An antibody Fv on the surface of a RelE/ParE toxin

The surface covered by this binder took in a helical face, the edge of the N-terminal strand and the C-terminal tail, with hydrophobic side chains set among charged ones. It belonged to a type II toxin-antitoxin system RelE/ParE family toxin from Fastidiosibacteraceae. Structures and outcomes alike were computed rather than measured, with each mutation's effect inferred from the predicted interface.

Target sequence: MWEIKQTKEFESWYDELTEEKAIAITKKILVIEKIGNLATLKQGSKSLKKGLFELRDKEYGLRAYYCFHGAQIVLLLNGGDKNTKKQQEKDIKKARELLENIKRGYYEQAEVKQF

Starting Fv: VH: DVQLQESGPSLVKPSQTLSLTCSVTGDSITSFEGSWIRKFPGNRLEYMGFVYFDGTTNYNPSLKSRISITRDTSKNQYYLDLNSVTTEDTATYYCANGNERYWGQGTLVTVSA VL: DIVLTQSPATLSVTPGNSVSLSCRASQSIGIKLHWYQQKSHESPRLLIKYASFLESGIPSRFSGSGSGTDFTLSINSVETEDFGMYFCQQRKDDNYTFGGGTKLEIK

Modelled complex:
């Protein structure tokens, strides 16, 4: 079983979701809790290279960006939707900034919490 | 599998500091957040606070002036200090991991003169 | 503080019957509500995460519903091992407050 953690950026995005959207993305996040890095093979999570991963919900067009930290931690970095290519590129850029902060040990700046 | 166990005194005098230890086996506390919860006589649960895996803390505002939660990652332990206790702090104290999936068995602490 | 009000305080049921336990939040918490069971002489056990997601190893007769301020824990066909205390907990803010509990007891 994997521990799921989240940044403040992810929490803020998640807290603005409607009930139906929150349920949909939470369902997929909890699968990652069970299978971890196998989500790219079994759930259709996508590697964006350099340690960044994308979890998709097709029903509502939701995307959660995440990385692995340590032996059994999944860190949710931020979320978004696929309304436009420009917005997706902005969301991925933010996810990479958050990932770099984690890699450089600036964990407090990301304000990581339990999901 | 992760296991948590509370230890410390079962009797504390009023005005003293209650100090408890939570010992964790089965995983490193650098991967978990530790929390403290207490159960009063009458079956009321109170969240006390927790420590994030980076060592920062969050406390119940009603306890903020009296509580300290710390950890020692080399010993894989969390600690609770509650200052200036009164008889109203008599409770069973639990430690748990940050998503409260794993709980210790609890330890009864009585505050009495 | 987000206050959680559980009702009823005590619920008497004959095994085999179904029950519903209520938890009401003083403000909207979205789906950030967990349910715990505590039997006599045991530690609390996580039953349900995020209002409706059953924890691994919990029997399917347990289910959760609701969002916002009104939440329900349902037990379909109560079994003798289900008697004990049930607590809701909100996780919307970092002060993870609990409800006052519902005692489920044999009728």
């Amino acid at each position: 079983m994997w521990e799921i953690k989240q940044t403040k950026e992810f929490e803020s995005w998640y807290d603005e979701l409607t009930e139906e959207k929150a349920i949909a993305i939470t369902k997929k996040i909890l699968v990652i809790e069970k299978i971890g890095n196998l989500a790219t093979l079994k759930q259709g999570s996508k590697s964006l290279k350099k340690g960044l991963f994308e979890l998709r919900d097709k029903e509502y067009g939701l995307r959660a960006y995440y990385c692995f930290h340590g032996a059994q931690i999944v860190l949710l970095l931020n979320g978004g939707d696929k309304n436009t290519k420009k917005q997706q590129e902005k969301d991925i850029k933010k996810a990479r900034e958050l990932l770099e902060n984690i890699k450089r040990g600036y964990y407090e700046q990301a304000e990581v919490k339990q999901f | 599998d992760v296991q948590l166990q509370e230890s410390g005194p079962s009797l504390v005098k009023p005005s003293q500091t209650l100090s408890l230890t939570c010992s964790v086996t089965g995983d490193s506390i650098t991967s978990f957040e530790g929390s403290w919860i207490r159960k009063f006589p009458g079956n009321r649960l109170e969240y006390m606070g927790f420590v994030y895996f980076d060592g920062t803390t969050n406390y119940n505002p009603s306890l903020k002036s009296r509580i300290s939660i710390t950890r020692d990652t080399s010993k894989n332990q969390y600690y609770l200090d509650l200052n200036s206790v009164t008889t109203e702090d008599t409770a069973t104290y639990y430690c748990a991991n940050g998503n409260e999936r794993y709980w210790g068995q609890g330890t009864l602490v009585t505050v009495s003169a | 503080d987000i206050v959680l009000t559980q009702s009823p305080a005590t619920l008497s049921v004959t095994p085999g019957n179904s029950v519903s336990l209520s938890c009401r939040a003083s403000q909207s918490i979205g789906i950030k509500l967990h349910w715990y069971q505590q039997k006599s002489h045991e530690s609390p056990r996580l039953l349900i995460k995020y209002a409706s997601f059953l924890e691994s190893g919990i029997p399917s007769r347990f289910s959760g519903s609701g969002s916002g301020t009104d939440f329900t824990l349902s037990i379909n066909s109560v079994e003798t091992e289900d008697f004990g205390m049930y607590f809701c907990q909100q996780r919307k803010d970092d002060n993870y407050t609990f409800g006052g509990g519902t005692k489920l007891e044999i009728k």

Binder residues carry the prefix H: for the heavy chain or L: for the light chain, and unprefixed residues are the target's. Numbering runs sequentially along each chain and follows no antibody scheme.

At the outset, the light chain lay over the helices, while the heavy chain reached the strand and the tail. Each step mutated the incumbent, meaning the best design so far, and was compared with it.

Step 1 combined E to I at position H:33 with F to Y at position H:53. Between incumbent and variant, neither was predicted to be the better binder. The glutamate in CDR-H1 had only grazed K113 and Q114, whereas isoleucine rested against Q114, which H:N99 gave up. The tyrosine in CDR-H2 stayed on K5 and traded V112 for Q109. These exchanges appeared to balance, and the starting design was kept.

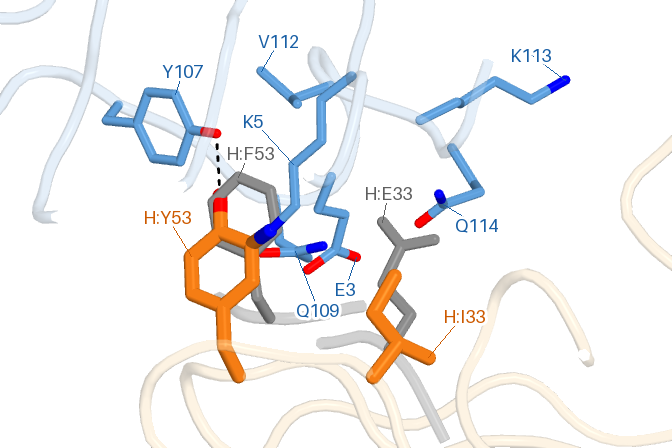
E to I at H:33 and F to Y at H:53, with old side chains gray, new ones orange, and target residues including K5, Q109 and Q114 blue. The close-ups each come from a single predicted structure, whose polar contacts are dashed; the discussion ignores those that don't recur across predictions.

Step 2 paired F to W at position H:32 with F to A at position L:53. The pair probably impaired binding severely, according to the prediction. H:F32 had leaned on E3, and L:F53 in CDR-L2 had covered a helical patch of I23, T26, K27 and L30. The variant could not be placed reliably, so its contacts were unknown. Stripping the ring from that patch was a plausible cause, although the tryptophan may have contributed.

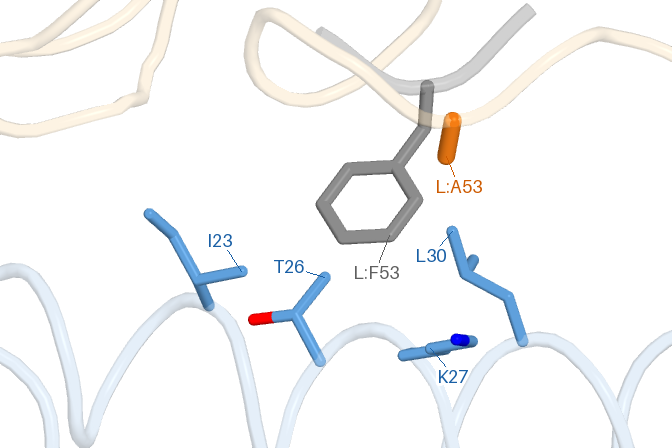
F to A at L:53, with target I23, T26, K27 and L30.

Step 3 introduced S to W at position H:31 and F to E at position L:53. With both in place, predicted binding fell sharply. The serine had skimmed K5, while the tryptophan reached H69 and I73. The glutamate kept K27 and L30, even forming a salt bridge with K27, but lost I23 and T26. An exposed charge pair may have been poor compensation for hydrophobic coverage, though the two mutations were not separated.

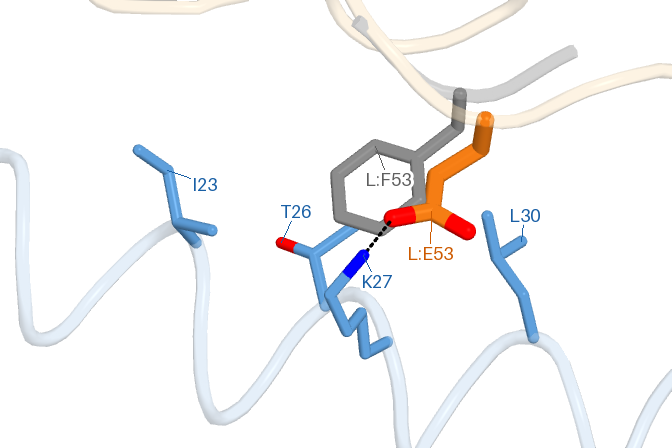
F to E at L:53, beside target I23, T26, K27 and L30.

Step 4 tried F to Y at position H:53 alone. Once it was in the sequence, computed affinity was essentially unchanged. The ring remained against K5 and exchanged V112 for Y107, with which it also made a hydrogen bond. Such a bond often adds little, because both partners must give up bonds to water.

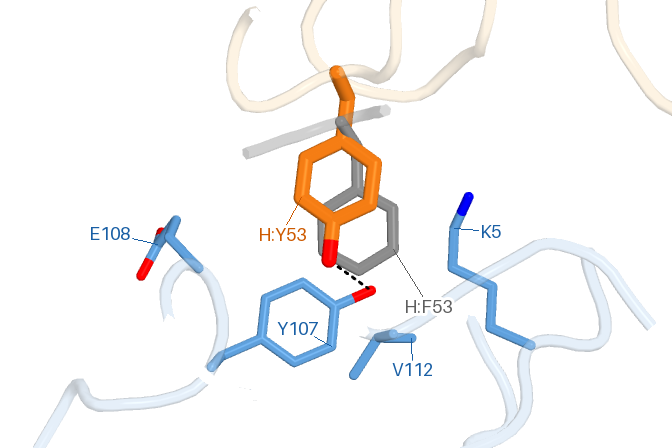
F to Y at H:53, near target K5, Y107 and V112.

Step 5 made F to Y at position H:32 and I to L at position L:31. For predicted binding, this was likely a wash. The aromatic ring still met E3, and leucine covered A22 and I23 as isoleucine had. H:R101 gained a salt bridge with E3, without evident net benefit.

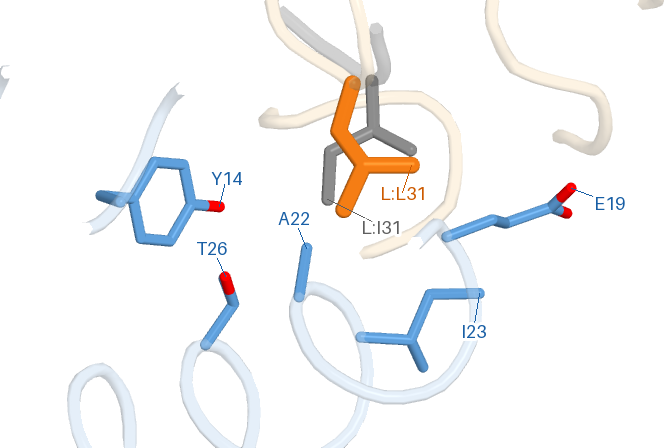
I to L at L:31, with target E19, A22 and I23.

Step 6 changed F to R at position L:53. The modelled complex was likely far looser than the incumbent's. No dependable binding arrangement emerged, so the arginine's contacts could not be read. This single mutation did isolate the position, suggesting that the patch from I23 to L30 needed a broad nonpolar partner. A positive charge near K27 may have added to the cost.

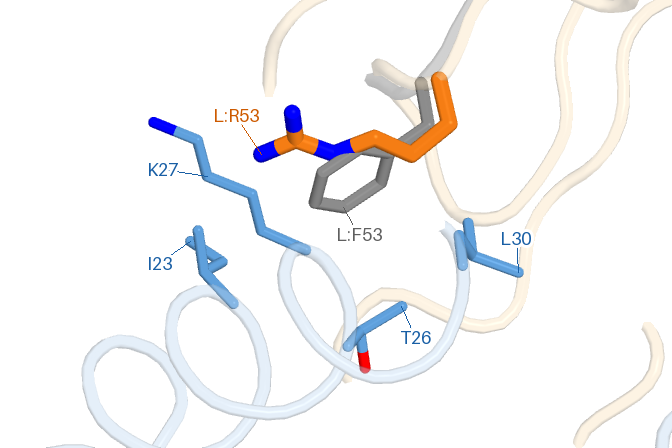
F to R at L:53, alongside target I23, T26, K27 and L30.

Step 7 substituted Y to V at position L:50. Of the two designs, the better predicted binder was the incumbent. The tyrosine had spanned T26 on the helix and F115 at the end of the tail, hydrogen bonding to the F115 backbone. Valine retained only T26. Short and without a hydroxyl, it apparently could not bridge these two parts of the target.

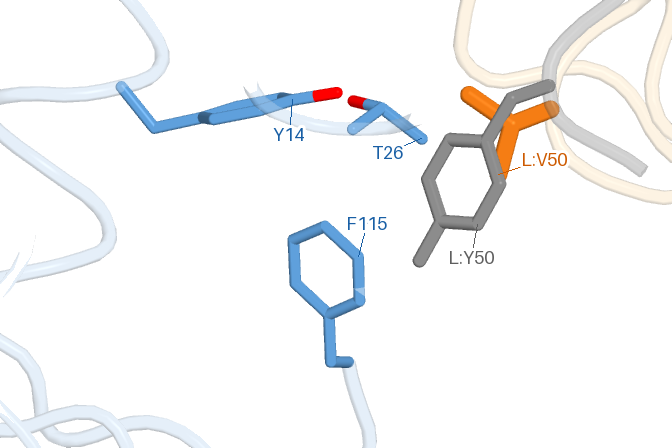
Y to V at L:50, with target Y14, T26 and F115.

Step 8 brought together E to S at position H:33 and G to Q at position H:98. By the prediction, they probably improved binding. Where the glutamate had made only glancing contact, serine hydrogen bonded to K5 and Q114. The glutamine, like the glycine before it, scarcely met the target. Nearby, H:F32 gained Q72, H:F53 gained I73, and H:N99 turned its contact with Q114 into a hydrogen bond. A small polar residue may have let the loops settle closer, but the credit belonged to the pair, and both were carried forward in the new incumbent.

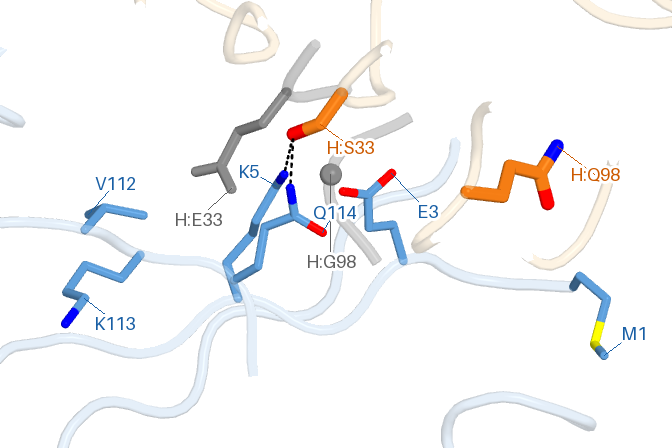
E to S at H:33 and G to Q at H:98, among target M1, E3, K5 and Q114.

Step 9 joined I to M at position L:31 with Y to L at position L:50. With these in place, modelled binding fell. Methionine preserved the contacts with A22 and I23. Leucine still touched F115, but lacked the tyrosine's backbone hydrogen bond and its contacts with T26 and L30. H:S33 also lost its bond to K5. The losses at L:50 echoed step 7 and seemed the likelier cause.

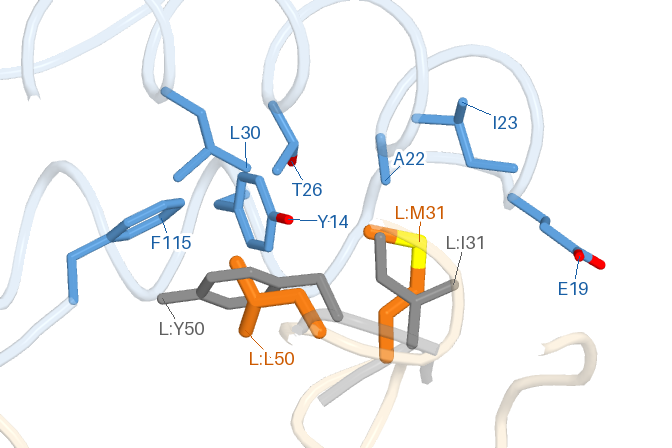
I to M at L:31 and Y to L at L:50, with target A22, I23, T26, L30 and F115.

Step 10 combined Y to R at position H:52 with Y to L at position L:50. Once both were present, expected affinity was lower. H:Y52 had lain against K113, whereas arginine merely brushed V112. The leucine hardly reached T26 or F115, and heavy-chain contacts with K5 and I73 lapsed. This again fitted a need for tyrosine at L:50, although the arginine's share was unknown.

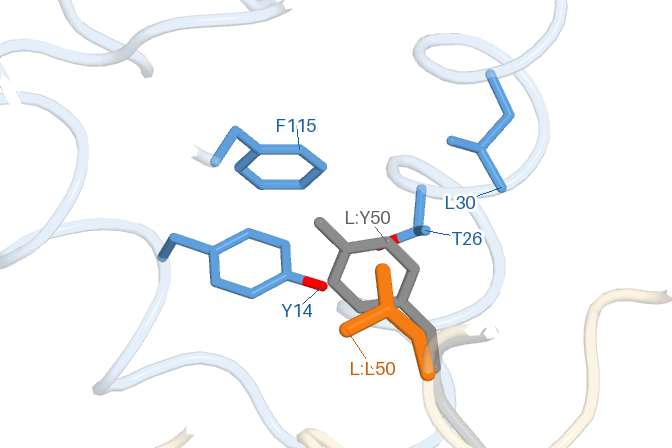
Y to L at L:50, near target Y14, T26, L30 and F115.

Step 11 made S to R at position H:33. In the prediction, this was likely a setback. Arginine lay against Q114 but gave up the serine's hydrogen bonds to K5 and Q114. Its neighbours also came away, H:S31 from I73 and H:F32 from E3 and Q72. Taken with the earlier glutamate and isoleucine, this suggested a site suited to a compact hydrogen-bonding side chain.

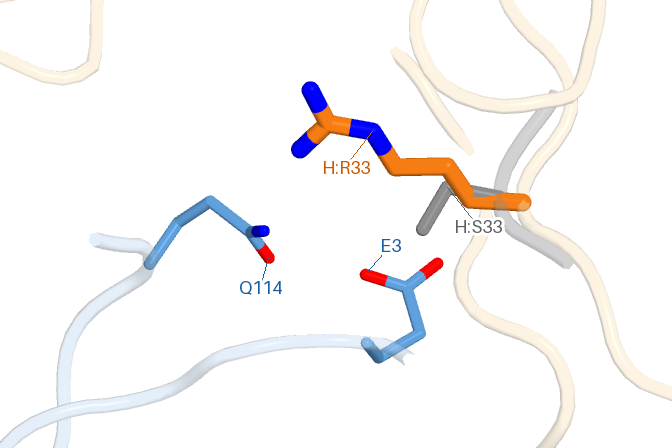
S to R at H:33, with the old binder laid onto the new pose beside target E3 and Q114.

Step 12 changed Y to V at position H:52. The resulting complex was predicted to be tighter than the incumbent's. Valine surrendered the tyrosine's contact with K113 and only skimmed K5 and Q114, while H:S33 lost its bond to K5. The gains came elsewhere, as H:F32 spread onto M1 and W2 and H:F50 met Q114. Removing a bulky ring apparently let neighbouring aromatic residues fit better. The valine was carried forward, making this variant the incumbent.

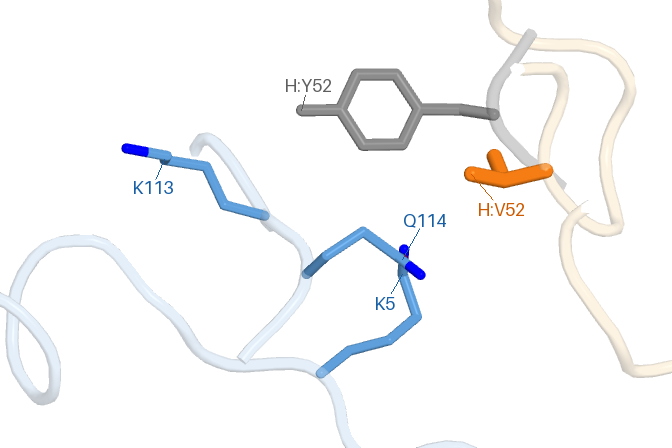
Y to V at H:52, with target K5, K113 and Q114.

Step 13 paired F to Y at position H:53 with R to Y at position H:101. Of incumbent and variant, the stronger computed binder was the incumbent. H:Y53 kept K5, H69 and I73 and hydrogen bonded to H69, but left Y107. H:Y101 retained M1 and, along with H:N99, bonded to the target's E33. Meanwhile H:S31 lost Q72 and I73, and H:F32 lost M1. The added hydrogen bonds seemingly did not repay the loosening of CDR-H1.

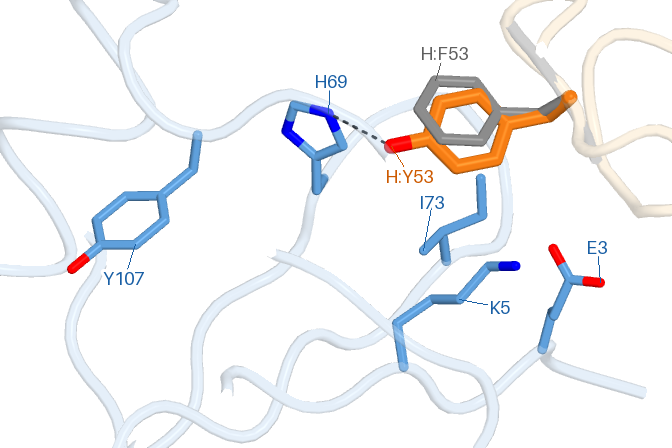
F to Y at H:53, among target K5, H69, I73 and Y107.

Step 14 introduced S to I at position H:31 and D to Y at position H:54. Together they probably made no difference to modelled binding. Isoleucine kept Q72 and I73 and added a backbone hydrogen bond to K5. Tyrosine removed a negative charge near E108, lay across Y107, E108 and V112, and bonded to the V112 backbone. However, H:F32 left M1 and W2, H:S33 lost a backbone bond to E3, and L:D94 approached the like-charged E11. Gains and losses appeared to cancel, so the incumbent stayed.

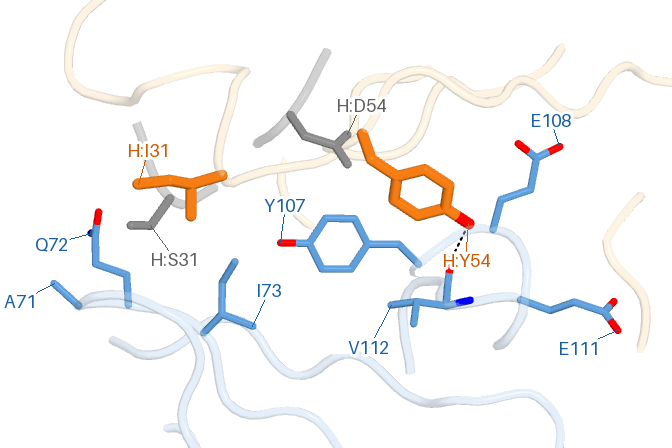
S to I at H:31 and D to Y at H:54, with target Q72, I73, Y107, E108 and V112.

Step 15 substituted S to T at position H:31. With threonine in place, predicted binding dropped. Serine had sat against Q72 and I73, which threonine only grazed. H:F32 lost M1 and W2, L:K92 lost its salt bridge with D15, and L:E55 neared the target's E33. The added methyl may have shifted the whole fit, but the contacts did not explain why the larger isoleucine had been tolerated alongside H:Y54.

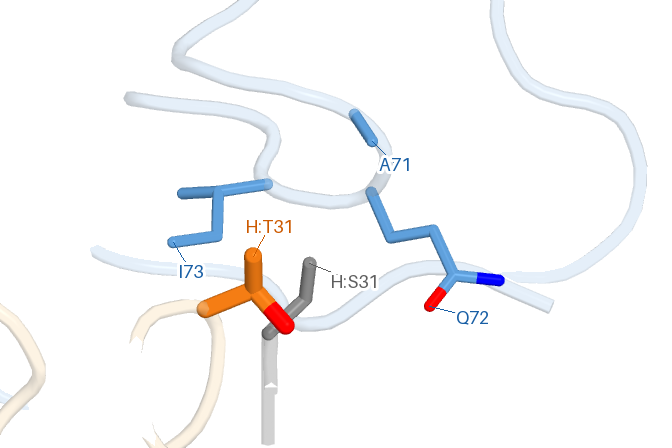
S to T at H:31, beside target A71, Q72 and I73.

Step 16 tried R to V at position H:101. Once valine was in the sequence, computed affinity was lower. The long arginine in CDR-H3 had reached M1, whereas valine found no lasting contact. H:Q98 picked up E3, but H:S31 lost Q72 and I73, and H:F32 lost M1. The same CDR-H1 losses had accompanied tyrosine here in step 13, suggesting that arginine helped to seat that loop.

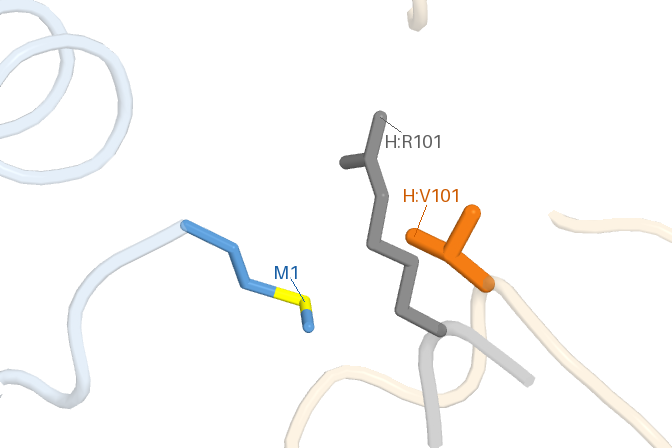
R to V at H:101, with target M1.

Step 17 combined F to I at position H:53 with K to H at position L:92. This was likely a setback for predicted binding. Phenylalanine had spanned K5, H69, I73 and Y107, of which isoleucine kept only I73. Histidine, shorter than lysine and mostly neutral, replaced the salt bridge to D15 with faint contacts. CDR-H1 also lost ground on W2, E3 and I73. Either mutation could have been responsible.

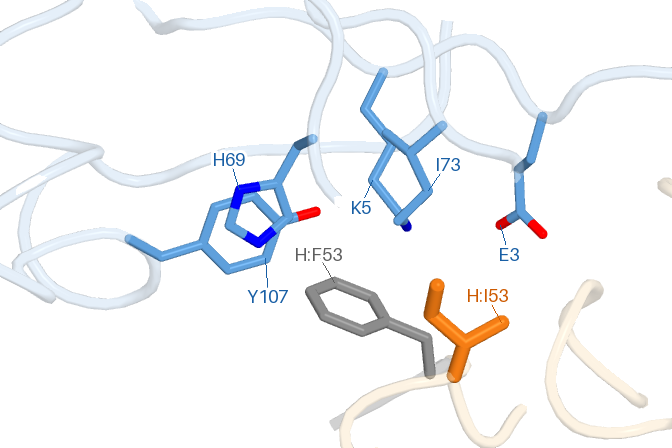
F to I at H:53, near target K5, H69, I73 and Y107.

The best design overall was the incumbent from step 12, carrying E to S at position H:33, G to Q at position H:98 and Y to V at position H:52. It was predicted to bind far better than the starting Fv, and its interface was modelled with confidence.

Final Fv: VH: DVQLQESGPSLVKPSQTLSLTCSVTGDSITSFSGSWIRKFPGNRLEYMGFVVFDGTTNYNPSLKSRISITRDTSKNQYYLDLNSVTTEDTATYYCANQNERYWGQGTLVTVSA VL: DIVLTQSPATLSVTPGNSVSLSCRASQSIGIKLHWYQQKSHESPRLLIKYASFLESGIPSRFSGSGSGTDFTLSINSVETEDFGMYFCQQRKDDNYTFGGGTKLEIK

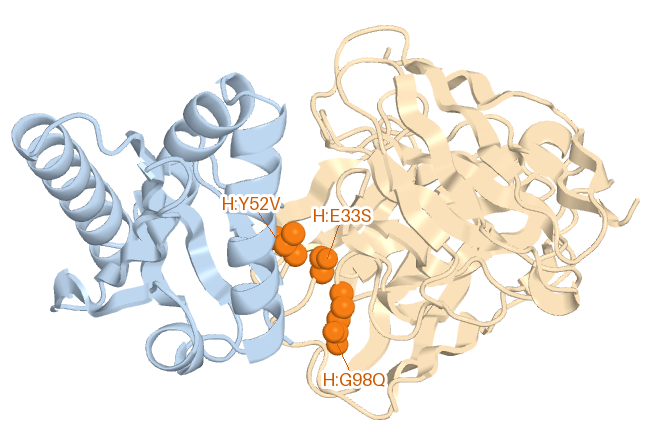
The whole final complex, with the target pale blue, the binder pale orange and the side chains that differ from the start as orange spheres.

On the light chain, the predictions favored phenylalanine at L:53 over I23, T26, K27 and L30, and tyrosine at L:50 linking that helix to F115. Every variant with a small or charged residue at L:53 fared far worse, and every one with an aliphatic residue at L:50 fared worse. Around these rings, the favored design kept a hydrophobic side chain at L:31 and lysines facing acids, L:K32 and L:K92 toward D15 and L:K49 toward the target's E33, though none was tested alone.

On the heavy chain, the predictions favored small polar serines at H:31 and H:33, the latter introduced with glutamine at H:98, and a compact valine at H:52. These accompanied an aromatic H:32 on the target's N-terminus, an aromatic H:53 across K5, H69, I73 and Y107, and arginine at H:101 reaching M1. They argued against long charged side chains at H:33, and against adding hydrogen bonds or salt bridges at the expense of close packing that was already in place.